# Replacement by replacement: a 69-residue minibinder against glutamate–tRNA ligase

The target is glutamate–tRNA ligase from Merdimmobilis hominis, the enzyme that loads glutamate onto its tRNA; the chain used here may be only one domain of it.

Target sequence: MDFFDQLPEYETALYVHKKMKTTEEIALDSLKACLPVLETLPVWEETAIHDSMMALVEEKGIKNGQMLWPLRTALSGKPTSPGGAIELADILGREESIRRINKGIELLEKC

Starting minibinder: SNEDEEDDDADAYLIDRHMRLIDKVILQPNPSTQPVVDYMKKKGYSDKQIKKVVDFMEDQMEFLRKMAQ

The predicted pose of the binder on its target:
């Protein structure tokens, strides 16, 4: 089943990546941080999503991978995906993206 | 110096931008990094940038092999 149609079940270990400098705790913090930004984004399109996520990275003083890897993981539930975080969010649309981010938060909080 | 650590952060965005191509290549039955290398050279990326993406791809291919066993 294509993950665009349905989010696969996945292990929270997918959120951890040495090169992206992520842990499950960092991933949880990043997903919680991006949620209100994406919920209130005035227009849902690739450039707006991109600019908002890069601004959030700067504001939090974290690394790009610490935001992008958790977001991509939540949106795809896969070790790799047919798009990065920004592209996936754009393709999925706001409602489905937020649903998947909330699911990722739920899973990470049960760890 | 800690050049590797600084380069890893800069490359996270580069990897995200190329994830569609990376995913397509990695999922082949006998995957090779060469199609991504060829694409990035054509686009004018430096050898250093390309190496960082290739290193990521190799890590992911190893991860996927281990999961398949």
């Amino acid at each position: 089943m294509d993950f665009f149609d349905q989010l696969p079940e996945y292990e929270t270990a997918l959120y951890v990546h040495k090169k992206m400098k992520t842990t499950e705790e960092i991933a949880l913090d990043s997903l919680k941080a991006c949620l209100p930004v994406l919920e209130t984004l005035p227009v849902w399109e690739e450039t707006a999503i991109h600019d908002s996520m890069m601004a959030l990275v700067e504001e939090k003083g974290i690394k790009n991978g610490q935001m992008l890897w958790p977001l991509r993981t939540a949106l795809s539930g896969k070790p790799t995906s047919p798009g990065g975080a920004i592209e996936l969010a754009d393709i999925l649309g706001r409602e489905e993206s937020i649903r998947r981010i909330n699911k990722g938060i739920e899973l990470l909080e049960k760890c | 110096s800690n050049e590797d650590e600084e380069d890893d952060d800069a490359d996270a965005y580069l990897i995200d931008r190329h994830m569609r191509l990376i995913d397509k290549v990695i999922l082949q039955p006998n995957p090779s990094t060469q199609p991504v290398v060829d694409y990035m050279k054509k686009k004018g990326y430096s050898d250093k940038q390309i190496k960082k993406v290739v290193d990521f791809m190799e890590d992911q291919m190893e991860f996927l092999r281990k999961m398949a066993q």

All the structures and all the changes in binding described here were computed; none was measured.

The site combines helix surface (K19, M20, H50, M54, N64, G65, L68, W69, R72, A85, I86, E87, I91) with loops (H17, K21, K63 and the stretch P79 to G84). It offers greasy patches around M20, W69 and P79, several lysines, and exposed backbone near A85.

The binder approached it with helices 1 and 3. On helix 1, Y13 reached H50, I15 met M20, D16 bonded to the A85 backbone, M19 lay along the glycines, R20 paired with E87, and D23 held T80 and S81. On helix 3, F56 sat among H17, M20 and W69, D59 paired with K19, and Q60, F63 and L64 covered the P79 region. Each candidate below was built on the best design so far, called the reference.

## D16S

D16, on helix 1, touched L68 and G84, and its side chain H-bonded to the backbone of A85. This candidate put a shorter, neutral serine there.

The replacement was predicted to destabilize the complex severely, so the reference kept D16. S16 made only faint contact with L68, G84 and A85, and the H-bond was gone. Serine was probably too short to replace what the aspartate did.

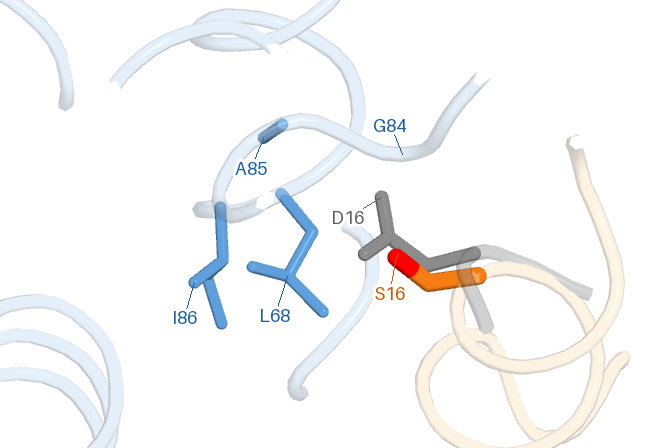
D16S in close-up, with the old side chain gray, the new one orange and the target's L68, G84, A85 and I86 blue. Dashes in these pictures mark polar contacts in a single prediction; the description keeps to bonds found in a majority of the models.

## K42R and Q60E

K42, on helix 2, had no lasting contact with the target. Q60, on helix 3, H-bonded to H17 and to the backbone of P79, and also touched T80. The candidate carried arginine at 42 and glutamate at 60.

Computed binding was essentially unchanged, and neither replacement was carried forward. R42 still had no lasting contact. E60 kept the H17 bond but lost P79 and T80, while F63 let go of L14 and L64 of P79. The contacts don't explain why those losses carried no predicted cost.

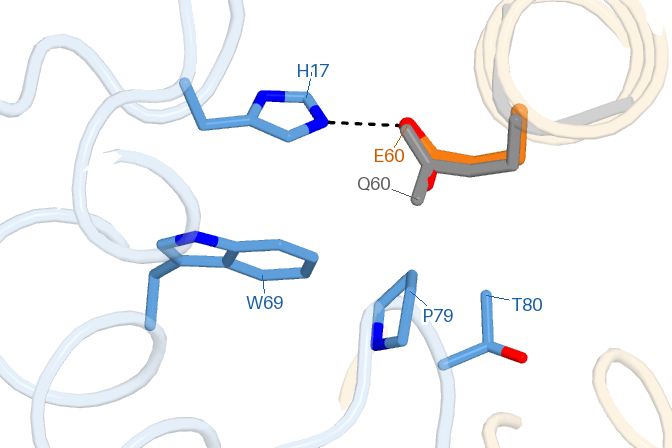
Q60E in close-up, with the target's H17, W69, P79 and T80.

## D16Y

Here the same aspartate, with its L68 and G84 contacts and its bond to the A85 backbone, gave way to tyrosine, which is much larger and aromatic.

The modelled interaction became far weaker, and D16 stayed. Y16 could not be placed reliably, so its contacts can't be read. A likely reason is bulk: a tyrosine may not fit where a small acid sat close to the target.

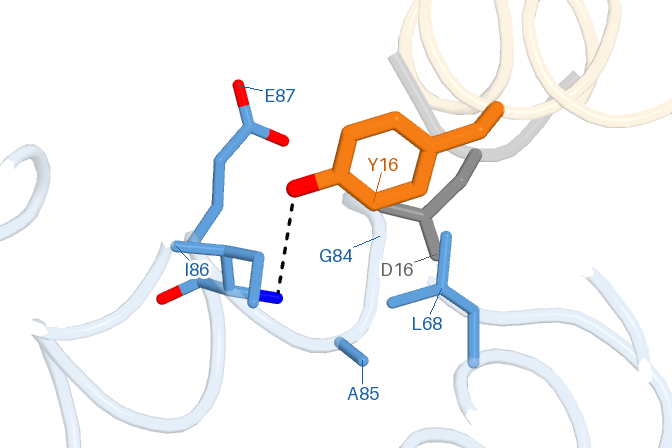
D16Y in close-up, with the target's L68, G84, A85, I86 and E87.

## D23Q and Q60N

D23, near the middle of helix 1, H-bonded to T80 and to the backbone of S81, and lay against T80, S81 and P82. Q60 had the H17, P79 and T80 contacts already described. The candidate made 23 a glutamine and 60 an asparagine.

Computed binding went down sharply, leaving the reference as it was. Q23 still lay against T80, S81 and P82 but made neither H-bond, and N60 kept only T80. R20 gained a bond to the P82 backbone, which evidently did not compensate. Lost H-bonds at both positions probably contributed, but this pair can't say which mattered more.

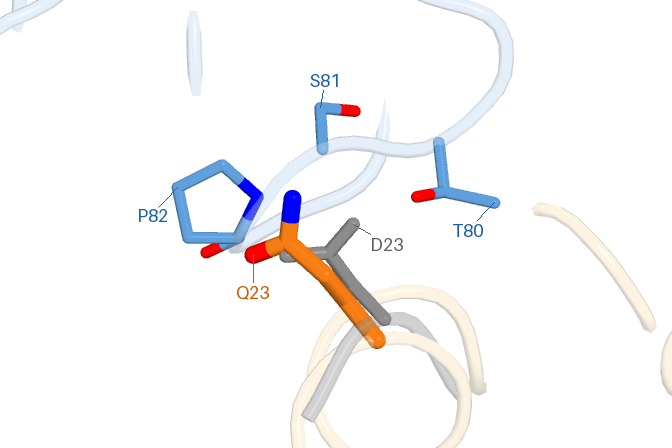
D23Q in close-up, with the target's T80, S81 and P82.

## I15T and D16Y

I15, on helix 1, rested against M20, next to D16 with its A85 bond. This candidate paired a smaller, more polar threonine at 15 with tyrosine at 16.

The pair was predicted to destabilize the complex by a wide margin, and neither was kept. Neither new side chain could be placed with any certainty. D16Y alone had already cost a great deal in the predictions, so this result says little about I15T.

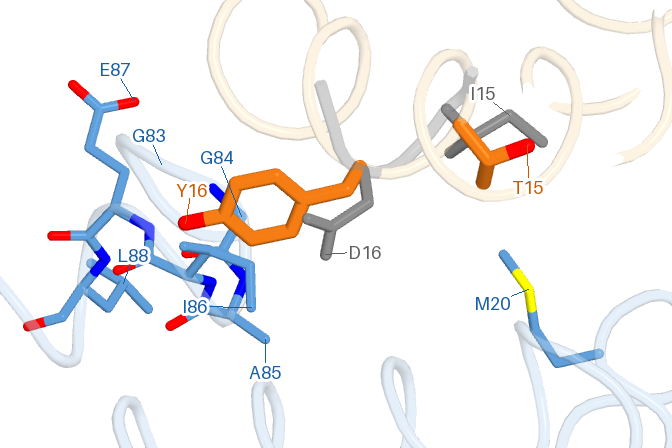
D16Y and I15T in close-up, the variant laid onto the earlier design's pose, with the target's M20, G83, G84, A85, I86, E87 and L88.

## A12T

A12, at the start of helix 1, was a small residue lying against N64. Threonine added bulk and a hydroxyl.

The modelled interaction got weaker, though not drastically, and A12 was retained. On paper T12 looked good: it touched M20 and H-bonded to the backbone of G65. Meanwhile it lost N64, F63 lost L14 and L64 lost P79. Perhaps the extra size shifted the binder enough to loosen helix 3's grip.

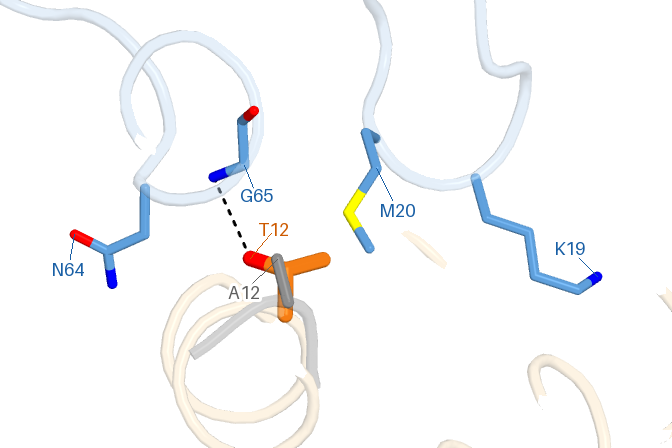
A12T in close-up, with the target's K19, M20, N64 and G65.

## Y13E

Y13, on helix 1, H-bonded to H50 and lay against H50 and M54. The candidate exchanged this aromatic residue for a negatively charged glutamate.

This one was predicted to stabilize the complex clearly, and Y13E became part of the reference. E13 kept the H-bond to H50 and the contacts with H50 and M54. Nearby, D16 gained contact with A85 and L64 with T80, while M19 lost R72, Q60 lost T80 and F63 lost L14. An acid can pair favorably with a histidine, especially a protonated one, which may be the reason.

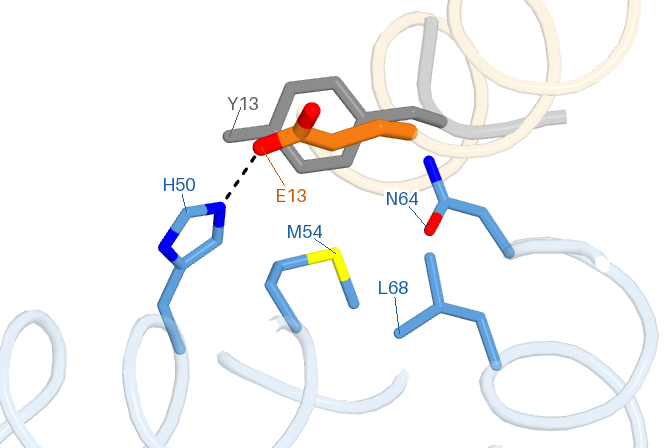
Y13E in close-up, with the target's H50, M54, N64 and L68.

## M19D

M19, on helix 1, lay against G83 and G84. Aspartate replaced this long, nonpolar side chain with a short, charged one.

Computed binding fell steeply, so M19 stayed. D19 touched the same two glycines, so the contact list alone doesn't account for the drop. The likely cause is a charge placed where a greasy side chain had been, with no basic partner to offset it.

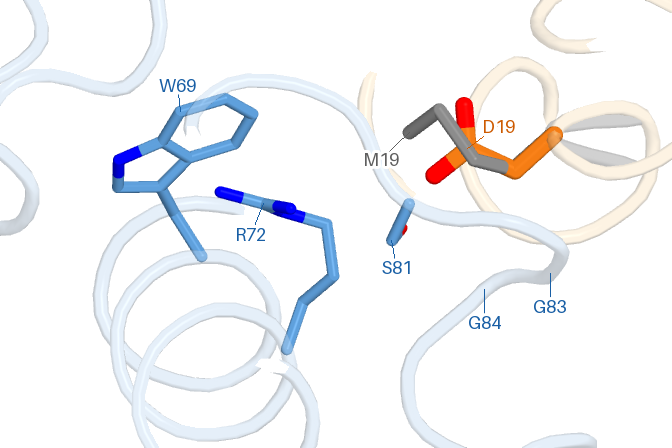
M19D in close-up, with the target's W69, R72, S81, G83 and G84.

## D16L and Q60L

In the updated reference, D16 touched L68, G84 and A85 and H-bonded to the A85 backbone, while Q60 H-bonded to the backbone of P79. Both became leucine, which can't form side-chain H-bonds.

The complex was predicted to be much less stable, and neither leucine was adopted. L16 found greasy company in M20, L68 and W69, and L60 touched T80, but both backbone bonds vanished, as did E13's contacts with H50. Added hydrophobic contact seems not to have paid for lost polar bonds, though the two positions can't be separated here.

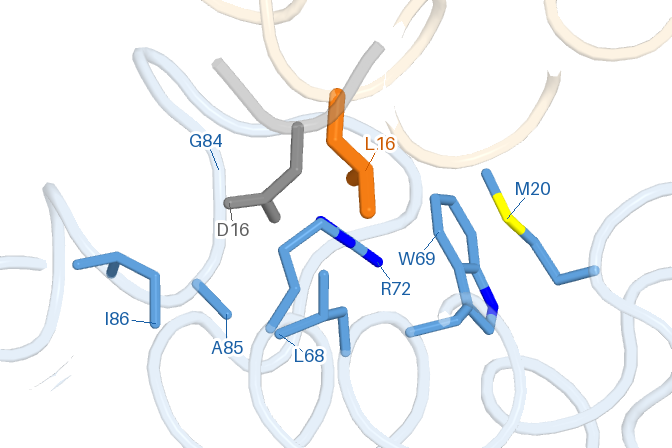
D16L in close-up, with the target's M20, L68, W69, R72, G84, A85 and I86.

## E5L and D8N

Both residues sat in the acidic loop before helix 1. E5 had no lasting contact with the target; D8 formed a salt bridge with K21. The candidate had a leucine at 5 and a neutral asparagine at 8.

The modelled interaction grew clearly stronger, and both replacements joined the reference alongside Y13E. L5 still made no lasting contact, and N8 only brushed K19 and K21. The salt bridge to K21 passed to D9. Easing the crowding of negative charge in this loop may have helped, but the pair doesn't show which replacement did the work.

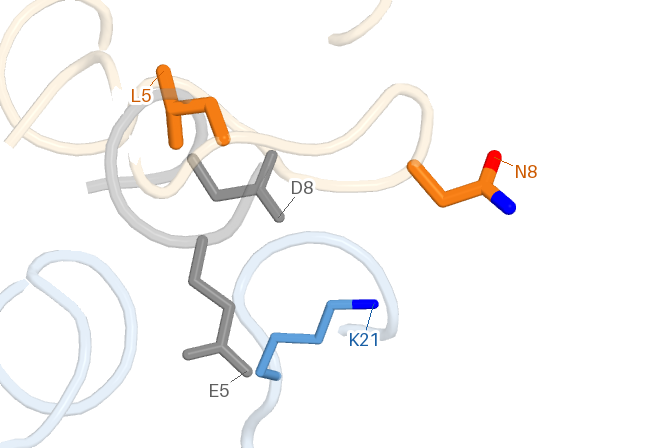
D8N and E5L in close-up, the old binder laid onto the new pose, with the target's K21.

## D16N

By now D16 touched L68, G84 and A85 and H-bonded to the backbones of A85 and I86. Asparagine has nearly the same size and shape but no charge.

Even so, computed binding dropped heavily, and the aspartate stayed. N16 still touched L68 and G84 and still bonded to the A85 backbone, but lost I86. D9 also left K21 for K63 and N64, and A10 lost K19. The negative charge itself appears to matter at 16, not just its shape.

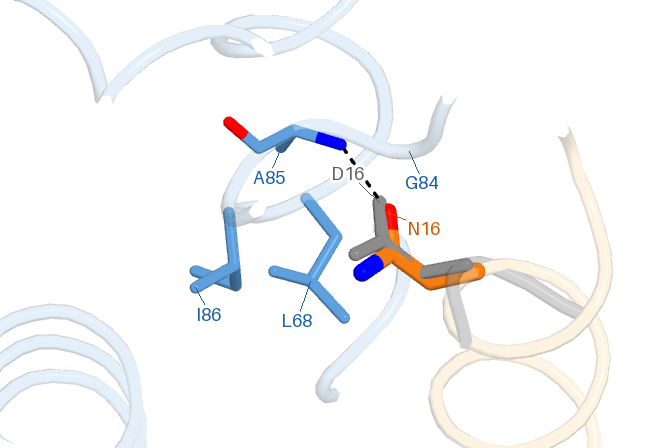
D16N in close-up, with the target's L68, G84, A85 and I86.

## I15L

I15 rested against M20. Leucine is equally greasy and has the same number of atoms, but branches at a different point.

It was nevertheless predicted to destabilize the complex strongly, and I15 remained. L15 scarcely reached M20. D9 again swapped K21 for K63 and N64, and A10 lost K19. The shape of the side chain, rather than its greasiness, is the probable issue.

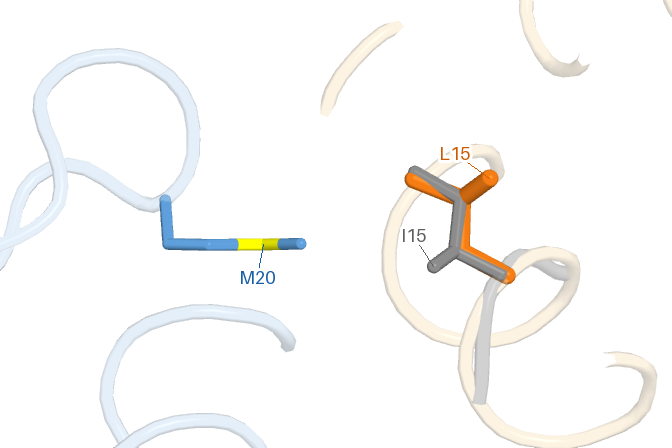
I15L in close-up, with the target's M20.

## D55R

D55, on helix 3, only grazed K19. Arginine reversed its charge.

The modelled interaction weakened, and D55 was kept. R55 grazed K19 just as lightly, while D23 lost its packing against T80. Two positive charges near each other would be expected to repel.

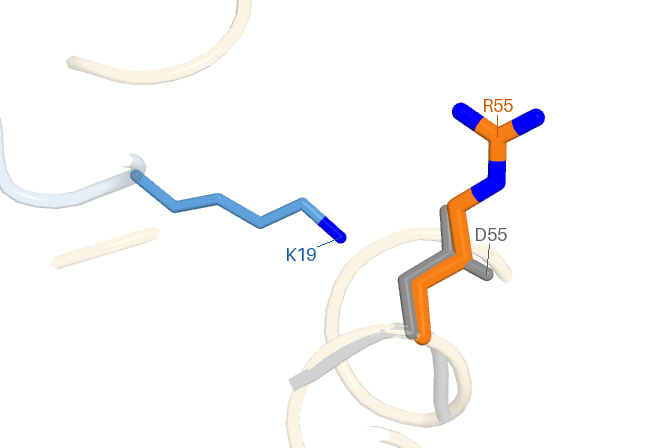
D55R in close-up, with the target's K19.

## R20I and D55K

R20, on helix 1, lay against P82 and formed a salt bridge with E87; D55 was still grazing K19. The candidate had isoleucine at 20 and lysine at 55.

Computed binding went down by a large margin, and both originals stayed. I20 touched E87 but could not pair with its charge, and K55 brought a positive charge near K19. D9 and A10 also lost their contacts with K21 and K19. The broken salt bridge is a plausible main cause, though D55K may share the blame.

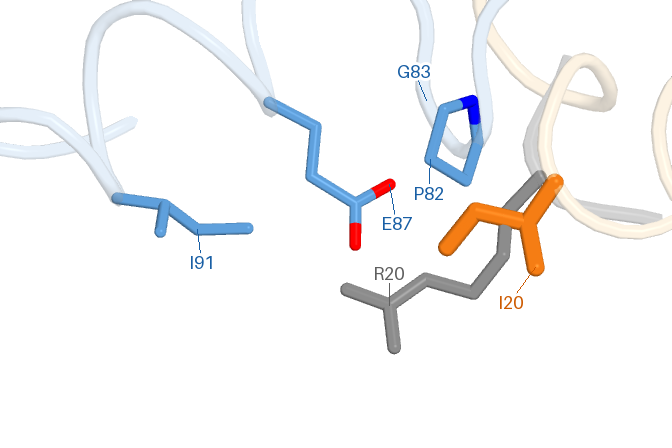
R20I in close-up, with the target's P82, G83, E87 and I91.

## L27N and D59S

L27, late in helix 1, lightly met T80, while D59, on helix 3, held a salt bridge with K19. Their replacements were the polar asparagine and the small, neutral serine.

The pair was predicted to weaken the complex, and neither was taken up. N27 met T80 as lightly as before; S59 lost K19 and only skimmed H17. M19, Q60 and F63 picked up contacts with R72, T80 and L14, without rescuing the prediction. The missing salt bridge is the likelier reason, but the pair leaves it unproven.

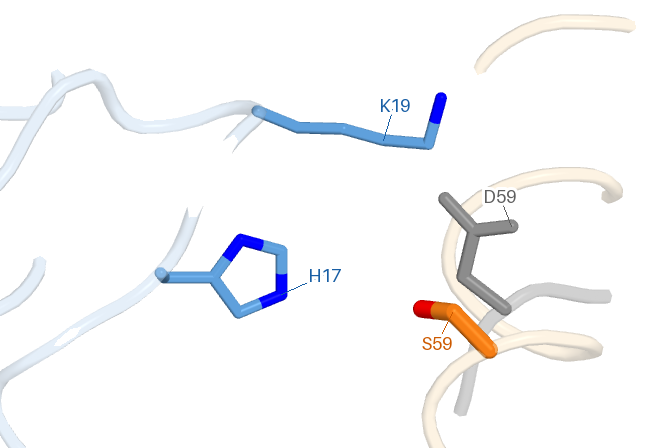
D59S in close-up, with the target's H17 and K19.

## A10D and M19G

A10, just before helix 1, shared a backbone-to-backbone H-bond with K19 and touched K19 and M20. M19 lay on G83 and G84. The candidate had aspartate at 10 and glycine, with no side chain, at 19.

A severe loss of binding was predicted, and the reference stood. D10 kept only a faint contact with N64, G19 just skimmed S81, G83 and G84, and D9 lost K21. Losing the methionine's bulk probably hurt, as did the disturbed loop, but their shares are unknown.

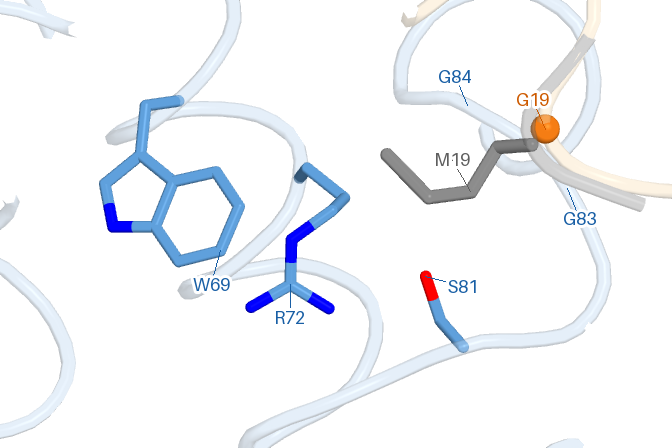
M19G in close-up, with the target's W69, R72, S81, G83 and G84.

## D55Q

D55, grazing K19, was tested again, this time with neutral glutamine.

Computed binding again went down, by a plain amount, and D55 stayed. Q55 met K19 no more closely, while D9 moved from K21 to N64 and A10 lost K19. Since glutamine isn't positively charged, repulsion can't be the whole story at 55; losing the acid near a lysine would fit both results.

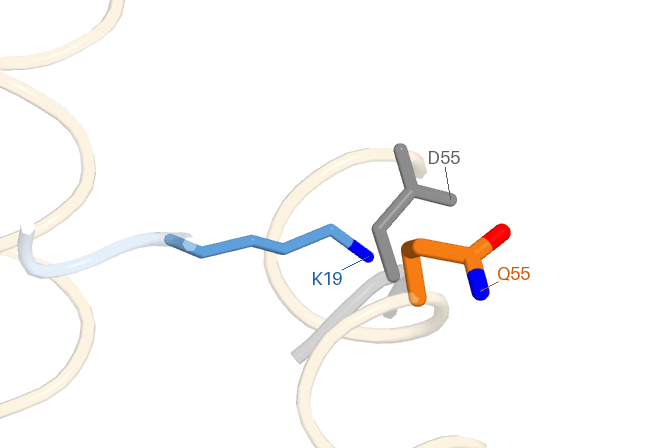
D55Q in close-up, with the target's K19.

## I26L

I26, on helix 1, lay against T80. Leucine kept the size and the greasy character.

The prediction hardly moved, and I26 was left in place. L26 still lay against T80. Q60 regained an H-bond to H17, and L64 moved from T80 to P79. This spot seems tolerant of either shape.

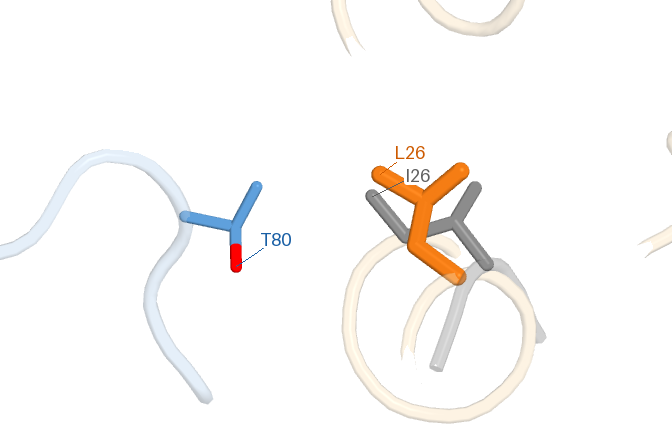
I26L in close-up, with the target's T80.

## E13Q and M19Y

E13 H-bonded to H50, and M19 lay on G83 and G84. The candidate had neutral glutamine at 13 and a large, aromatic tyrosine at 19.

The complex was predicted to be less stable, so both were dropped. Yet Y19 touched W69, R72, T80 and S81 as well as the glycines, and Q13 kept the H50 bond and added M54 and N64. Against that, D9 lost K21 and A10 lost K19. The lost charge at 13 may have contributed, but the contacts don't settle it.

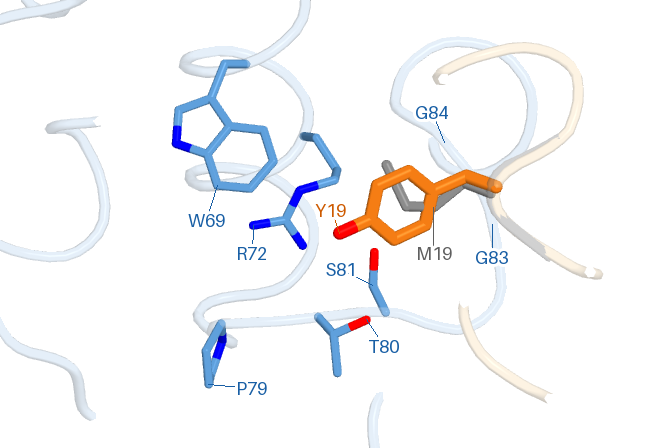
M19Y in close-up, with the target's W69, R72, P79, T80, S81, G83 and G84.

## The resulting design

The best design overall was the E5L and D8N candidate, which also carried Y13E. It was predicted to bind far better than the starting minibinder.

Final minibinder: SNEDLEDNDADAELIDRHMRLIDKVILQPNPSTQPVVDYMKKKGYSDKQIKKVVDFMEDQMEFLRKMAQ

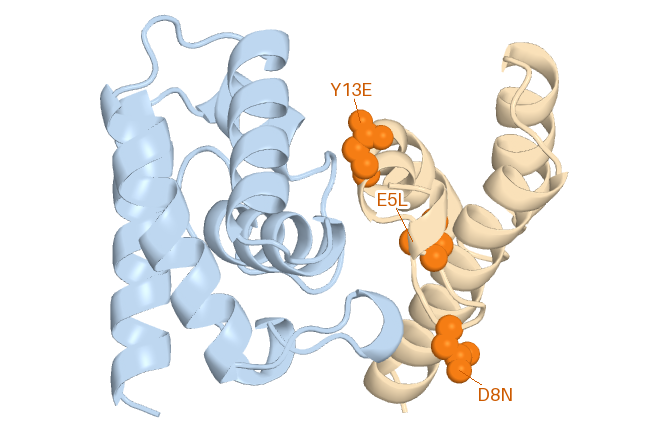
The whole final complex, with the target pale blue, the binder pale orange, and the side chains that differ from the start shown as orange spheres.

## What this target wants from a binder

The predictions most firmly favor an aspartate at 16, facing the backbone of A85 and I86. Serine, tyrosine and asparagine each did far worse there alone, and leucine did so alongside Q60L. Keep both the charge and the compact size.

Next to it, position 15 favors isoleucine against M20; even leucine cost a lot. Position 12 favors a small alanine. Position 19 favors methionine over the glycines: aspartate was clearly unfavorable, while glycine and tyrosine were tried only in losing pairs. Position 26 accepted isoleucine or leucine equally.

Charge should match the target's. At 13, glutamate facing H50 was preferred to tyrosine. Acids suit the lysine side: D9 near K21 and K63, D55 near K19, and probably D59 on K19. R20 facing E87 and D23 on T80 and S81 look worth keeping, although both were tested only in pairs. Near K21, a reader might keep D9 but avoid piling on more acids, an idea that rests on one unseparated pair.

On helix 3, F56, F63 and L64 supply the greasy contacts with M20, W69 and P79, but they were never varied, so their importance is inferred from contacts alone. Q60 remains unclear, since it changed only in company.

The main things to avoid are trading a polar bond for extra greasy contact, putting charge at 19, and judging a replacement by its new contacts alone. T12 and Y19 both gained contacts in candidates that were predicted to bind less well.